# Fitting a nanobody to ClpS

Exposed aromatic rings, acidic side chains and a loop with free backbone groups all share one patch of the Chloroflexota ATP-dependent Clp protease adapter protein ClpS. That posed a chemical problem for a 119-residue nanobody: covering greasy surface is favorable, but any polar group stripped of water along the way needs a new partner.

The ClpS sequence: MPDEELEKLYRVIILNDDVTTFEFVIVSLVVVFQIEQSRAEAIAWETHTRGQAYVATLPLKEAQEKVFRVQYAARQQGYPLEFVIEPEE

The starting nanobody: QVKLEESGGGLVQAGRSLRLSCAASEHLENSYFTGWFRQAPGKERESVAVISGLSGSTSYADSVKGRFTISRDNAKKTLYLQMNSLKPEDTAVYYCAAARSLSPNSDSWGQGTQVTVSS

This is the structural model for those sequences.
Amino acid sequence: MPDEELEKLYRVIILNDDVTTFEFVIVSLVVVFQIEQSRAEAIAWETHTRGQAYVATLPLKEAQEKVFRVQYAARQQGYPLEFVIEPEE
Amino acid sequence: QVKLEESGGGLVQAGRSLRLSCAASEHLENSYFTGWFRQAPGKERESVAVISGLSGSTSYADSVKGRFTISRDNAKKTLYLQMNSLKPEDTAVYYCAAARSLSPNSDSWGQGTQVTVSS
Repeated sequence: MPDEELEKLYRVIILNDDVTTFEFVIVSLVVVFQIEQSRAEAIAWETHTRGQAYVATLPLKEAQEKVFRVQYAARQQGYPLEFVIEPEE
Repeated sequence: QVKLEESGGGLVQAGRSLRLSCAASEHLENSYFTGWFRQAPGKERESVAVISGLSGSTSYADSVKGRFTISRDNAKKTLYLQMNSLKPEDTAVYYCAAARSLSPNSDSWGQGTQVTVSS
């Protein structure tokens, strides 16, 4: 059961909020998710205009680890930044 | 909070060009997404063009691609919109805006400048 879930892919979705800055989001996407900068900027802007944006599709463990790292760093800055992890299908 | 003031609007014939300017109270390249929005009577405000404060990357609404160009002069703290091949449907109040956070609630807006395109 756990191994089967770890082989499946999950979509990581970023959610907007009233506090988190574009700078924090873009740096986090580049550093933690290893997303190219221009794409990280596009993701941040889409989150602002549409309330959420697709970030990446990853195995469950990797998605959980990366989301945890960004959310933990966000809390240290006082940001309520959140992600959703959902099955690809 | 950055203060924004638009200028350059007016009445112009279809097929002609117009250049809008947006003067800012501080440098726009520092952590801002900045852009132009427009609102026609009875319609919702829509994004026209956006430029990233960090990389300078630009994006455009489909309805203006190939006709409008956003640019900025960092030394003058000014954002520009070059509008070519204007059409009557481009008639709107054009707003300059700057955004720093994931929420549009904290965006800074200018007062707007009217653009009217006659047939």

Residues are numbered sequentially along each chain, without an antibody numbering scheme. However plausible they look, all structures and binding effects here were computed, not measured.

## Round 1: S101T and P104R

The nanobody mutations S101T and P104R, both in the CDR3 loop, sent predicted affinity up. Ser101 had only skimmed the target, whereas threonine, with its extra methyl group, settled against ClpS Asp18 and Val19. Arg104 lay against the target's His48, as proline had, and the binder's Leu54 gained contact with ClpS Ile26. Closer packing may have helped, though neither mutation was tested alone. The pair became the running best.

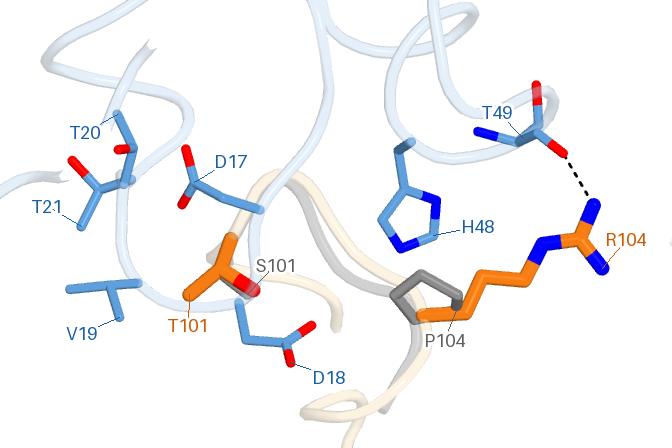
S101T and P104R, with old side chains in gray, new ones in orange, and target residues including Asp18, Val19 and His48 in blue. Only one of the repeated predictions is pictured each time, with dashes for its possible hydrogen bonds; the text follows the consensus of the predictions, so the two can differ.

## Round 2: L54D and S103Q

With L54D in CDR2 and S103Q in CDR3, the predicted grip was far looser than the running best's. Leu54 had rested on ClpS Ile26, while Ser103 had hydrogen-bonded to ClpS Asp18 and the backbone of Asp17. The variant could not be placed reliably, so its contacts were unknown. A charge beside isoleucine or a longer side chain against the loop could each have been costly. Both were dropped.

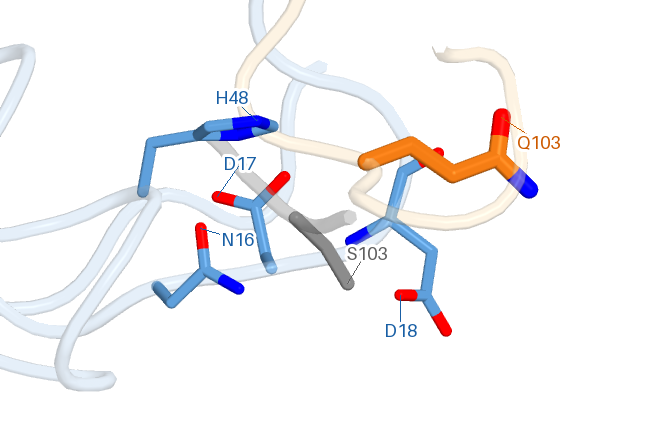
S103Q beside the target's Asn16, Asp17, Asp18 and His48.

## Round 3: L54S and R100N

Together, L54S and R100N were a gain for predicted binding. Ser54 gave up the contact with ClpS Ile26 and only grazed Glu41, but the binder's Tyr32 in CDR1 now lay across the target's Phe22, Glu23 and Ile26. In CDR3, Asn100 kept arginine's backbone hydrogen bond to ClpS Phe22.

The new tyrosine packing may have outweighed the losses, which included the bond from the binder's Asn105 to ClpS Asp18. Both mutations were carried forward.

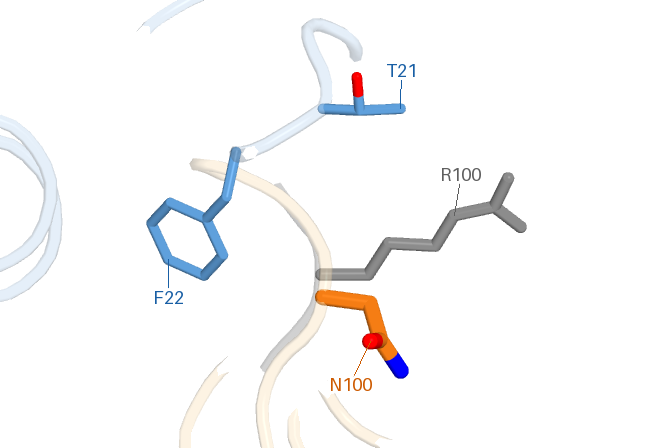
R100N next to the target's Thr21 and Phe22.

## Round 4: V50L and S103D

The binder next received V50L and S103D, and the computed outcome was a steep decline. Leu50 in CDR2 still met ClpS Trp45, and Asp103 kept serine's contacts with ClpS Asp17 and Asp18. Elsewhere, the binder's Tyr32 and Phe37 lost their packing against the target's Glu41 and Thr49, respectively.

Placing a carboxylate beside those aspartates probably caused repulsion, and the larger leucine may have nudged its neighbors. The running best stood.

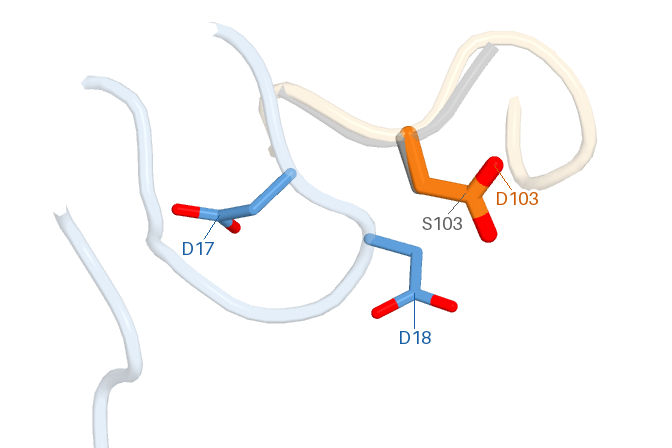
S103D with the target's Asp17 and Asp18.

## Round 5: A99V and L102F

In the variant with A99V and L102F, both in CDR3, the modelled hold was much weaker. Ala99 had touched ClpS Phe22, and Leu102 had nestled among target residues including Thr20, Phe22, Val25 and Thr47. No trustworthy binding arrangement emerged for the variant. Both mutations added bulk, so crowding was a reasonable suspect, and neither was kept.

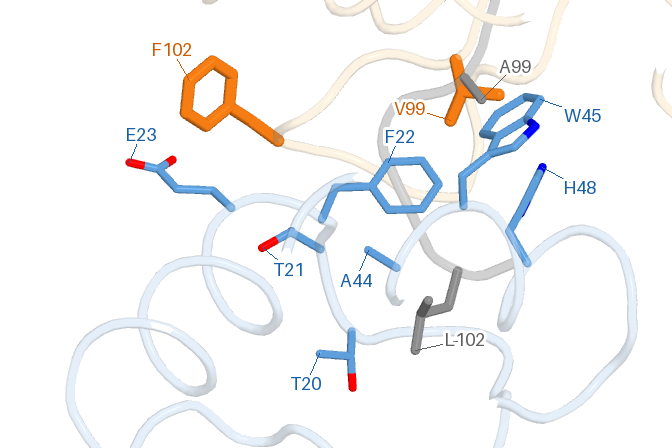
L102F and A99V laid onto the earlier design's pose, near target residues including Thr20, Phe22 and His48.

## Round 6: G53S and N105R

For G53S and N105R, predicted affinity rose. Position 53 in CDR2 made no lasting target contact as either glycine or serine. In CDR3, Asn105 had hardly reached ClpS Asp18, but the longer, positively charged arginine formed a salt bridge with it. The binder's Ser57 also gained a hydrogen bond to ClpS Glu41.

Charge pairing was the most visible explanation, although Ser53 could have helped by shaping its loop. This variant became the running best.

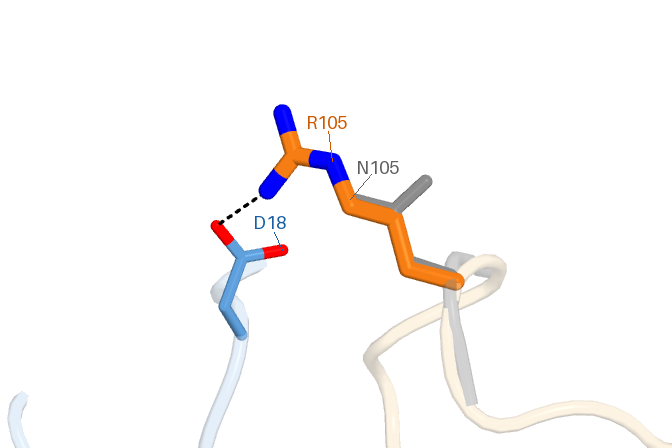
N105R and the target's Asp18.

## Round 7: F33Y and R104K

The F33Y and R104K variant had a much looser predicted grip. Phe33 in CDR1 had sat among ClpS Phe22, Ile26, Glu41 and Trp45. Tyrosine kept the aromatic neighbors and hydrogen-bonded to the Glu41 backbone, but lost the packing against Ile26 and Glu41. Lys104 reproduced arginine's contacts with ClpS His48 and the Thr49 backbone.

Among other shifts, the binder's Tyr32 and Leu102 lost hydrogen bonds to ClpS Gln37 and Asn16, respectively. Accommodating the hydroxyl may have displaced a well-seated ring. The pair was discarded.

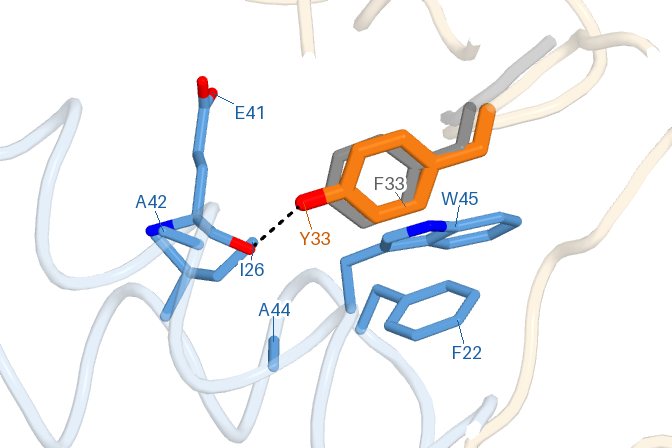
F33Y among target residues including Phe22, Ile26, Glu41 and Trp45.

## Round 8: S59V and N100L

S59V with N100L was a loss for predicted binding. Ser59 in CDR2 had only brushed ClpS Ala42, while valine packed against both Ala42 and Trp45. Leu100 retained the backbone bond to ClpS Phe22.

The cost may have lain farther away, since the binder's Tyr32 lost its bond to ClpS Gln37, and Leu102 lost its bond to ClpS Asn16 and its packing against Asp17. Neither mutation was retained.

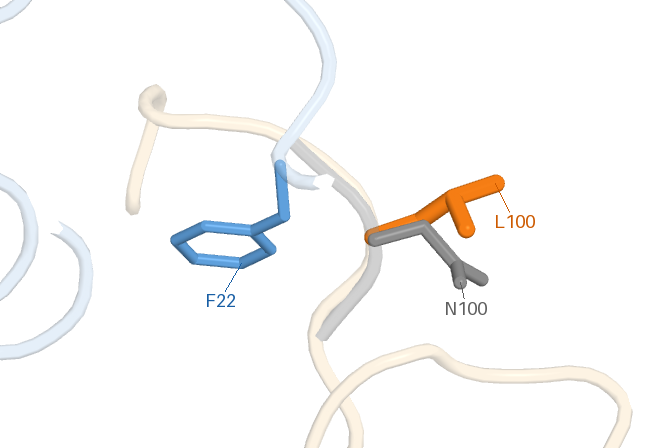
N100L beside the target's Phe22.

## Round 9: F33W and T101E

Introducing F33W and T101E brought a sharp decline in computed binding. Phe33 had fitted among the target's Phe22, Ile26 and Trp45, and Thr101 had contacted ClpS Thr21 and His48. With no dependable model of the new complex, the cause stayed uncertain. Tryptophan may have been too large, and glutamate brought negative charge toward an acidic loop. The running best was unchanged.

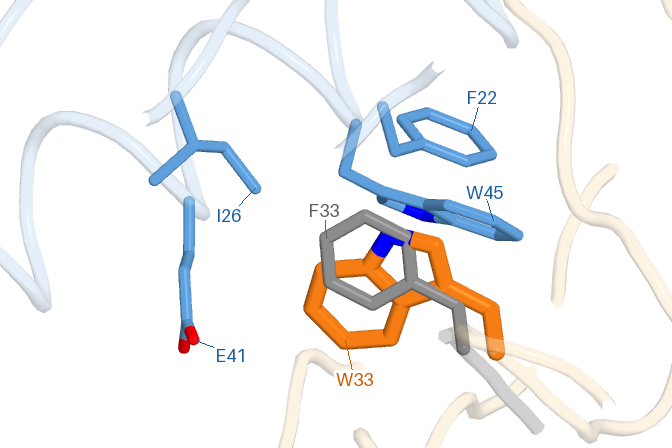
F33W with the target's Phe22, Ile26, Glu41 and Trp45.

## Round 10: V50I and R104K

With V50I and R104K, the binder's predicted hold was weaker. Ile50 stayed on ClpS Trp45, and Lys104 kept arginine's contacts while adding packing against ClpS Thr49. However, the framework residues Phe37 and Ser47 lost their respective interactions with the target's Thr49 and Trp45, and the binder's Ser57 lost its bond to ClpS Glu41.

As with leucine earlier, extra bulk at position 50 may have disturbed the surroundings, though lysine could have shared the blame. Both were set aside.

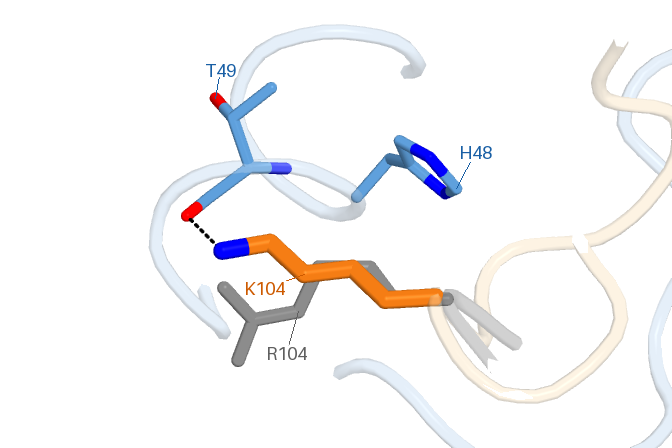
R104K next to the target's His48 and Thr49.

## Round 11: F33L and S103K

Predicted affinity fell steeply for F33L and S103K. Phe33's aromatic packing and Ser103's fit against ClpS Asp17 and Asp18 were both at stake, and no credible pose showed what replaced them. Leucine is hydrophobic but lacks a flat ring, while lysine suits an acidic neighborhood in charge but perhaps not in size. Neither went forward.

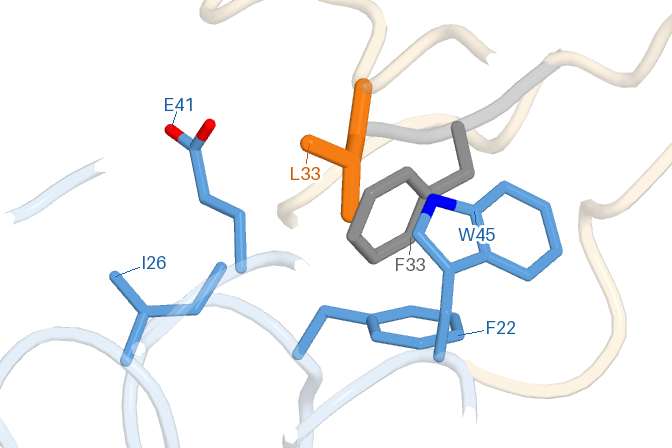
F33L amid the target's Phe22, Ile26, Glu41 and Trp45.

## Round 12: Y32N and N100Y

The modelled grip of the Y32N and N100Y variant was far looser. Tyr32 had spread over ClpS Phe22, Glu23, Ile26 and Glu41, hydrogen-bonding to Gln37 and Glu41. The smaller asparagine retained only the Phe22 contact.

Meanwhile, Tyr100 lost the backbone bond to ClpS Phe22 that arginine, asparagine and leucine had all made. Either loss could have hurt, and the running best remained.

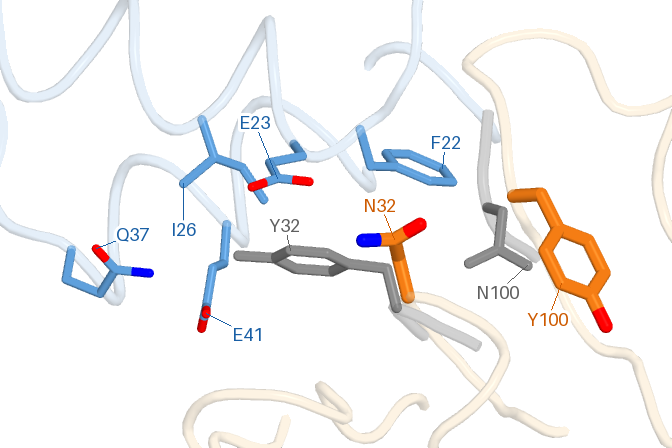
Y32N and N100Y with the target's Phe22, Glu23, Ile26, Gln37 and Glu41.

## Round 13: F33Y and D107V

F33Y combined with D107V was a large loss for predicted binding. Asp107 in CDR3 had hydrogen-bonded to ClpS His48, which valine's side chain cannot do. The variant found no convincing position on the target. A second poor result with Tyr33 cast more suspicion on its hydroxyl, without isolating it. The pair was dropped.

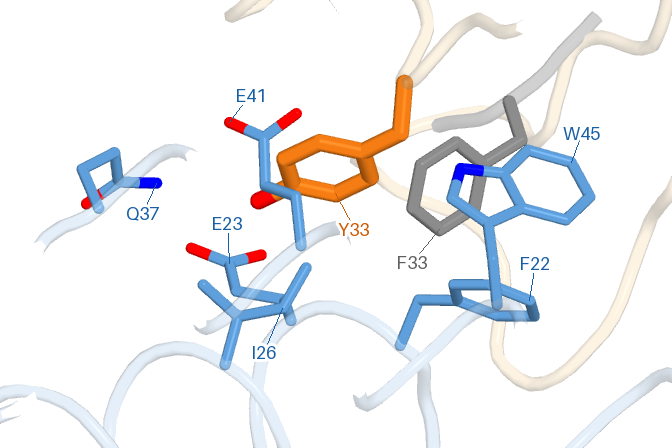
F33Y near target residues including Phe22, Ile26, Gln37 and Trp45.

## Round 14: S59D and R105H

The mutations S59D and R105H left computed binding about the same. Position 59 exchanged a glancing contact with ClpS Ala42 for one with Trp45. His105 scarcely reached ClpS Asp18, so arginine's salt bridge was gone.

The contacts did not explain why this cost so little. Perhaps the bridge mattered less than round 6 had suggested, or Asp59 somehow compensated. The running best kept Ser59 and Arg105.

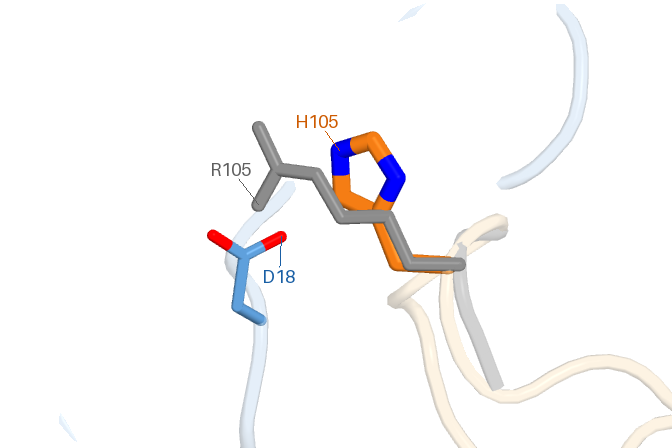
R105H beside the target's Asp18.

## Round 15: S52Y and L102W

In the S52Y and L102W variant, the expected hold was much weaker. Ser52 in CDR2 had hydrogen-bonded to ClpS Glu41, whereas tyrosine leaned on Glu41, Ala42 and Trp45. Trp102 reached additional target residues, including Ile14 and Ala44, but lost leucine's backbone bond to Thr20. The binder's Tyr32 also let go of ClpS Gln37 and Glu41.

The large rings apparently added contact at the expense of well-placed hydrogen bonds, despite forming new ones. Neither was kept.

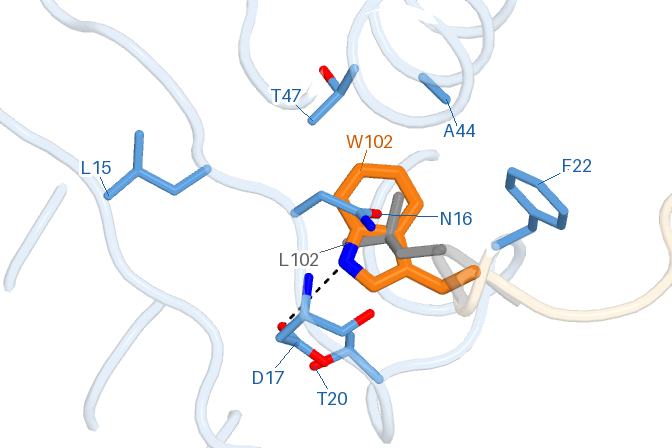
L102W among target residues including Asn16, Thr20, Phe22 and Thr47.

## Round 16: S103N and R104Q

S103N and R104Q sent predicted affinity down. Asn103 preserved serine's contacts and added a bond to the ClpS Asp18 backbone. Gln104 stayed against ClpS His48, bonding to its backbone instead of Thr49's. Next door, the binder's Leu102 lost its bond to ClpS Asn16 and its packing against Thr20.

An unsettled Leu102, or less positive charge facing an acidic target, could have accounted for the result. The pair was not adopted.

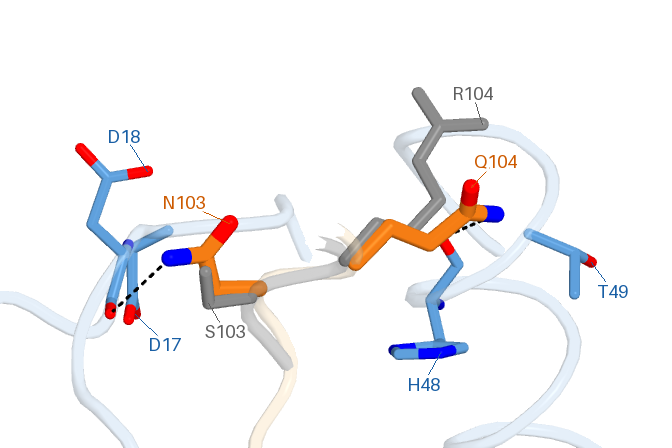
S103N and R104Q with the target's Asp17, Asp18, His48 and Thr49.

## The resulting design: G53S, L54S, R100N, S101T, P104R and N105R

The overall best was the round 6 design, which also carried the mutations from rounds 1 and 3. It was predicted to bind far better than the starting nanobody, with a confidently modelled interface.

Its sequence: QVKLEESGGGLVQAGRSLRLSCAASEHLENSYFTGWFRQAPGKERESVAVISSSSGSTSYADSVKGRFTISRDNAKKTLYLQMNSLKPEDTAVYYCAAANTLSRRSDSWGQGTQVTVSS

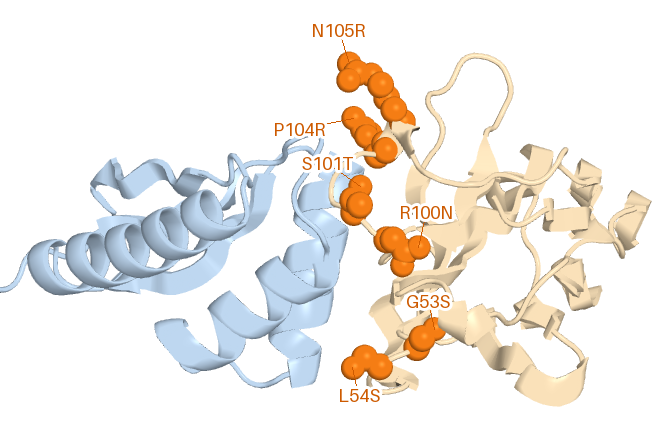
The whole final complex, with ClpS in pale blue, the nanobody in pale orange and the side chains that differ from the start as orange spheres.

## What ClpS wants from a binder

Because mutations came in pairs, preferences at single positions remain inferences. The predictions favored aromatic residues in CDR1 over the target's helices: Tyr32 to combine packing with hydrogen bonds, and Phe33 to sit among ClpS Phe22, Ile26 and Trp45. Nearby, they favored a compact Val50 and the framework's Phe37 against that tryptophan, with small hydroxyl-bearing serines at 52, 55 and 57 around ClpS Glu41.

In CDR3, they favored backbone hydrogen bonds from positions 100, 102 and 103 to the target's Phe22, Thr20 and Asp17, with leucine filling the space at 102 and small residues at 99 and 103. The binder's Thr101, Arg104 and Asp107 engaged ClpS His48. Arg105 suited ClpS Asp18, although its salt bridge appeared dispensable.

The predictions disfavored every variant that replaced the binder's Phe33 or Ser103, enlarged positions 50, 52, 99 or 102, or put an acid at 101 or 103 beside the target's aspartates. Preserving a close fit and the backbone bonds seemed to count for more than adding contacts.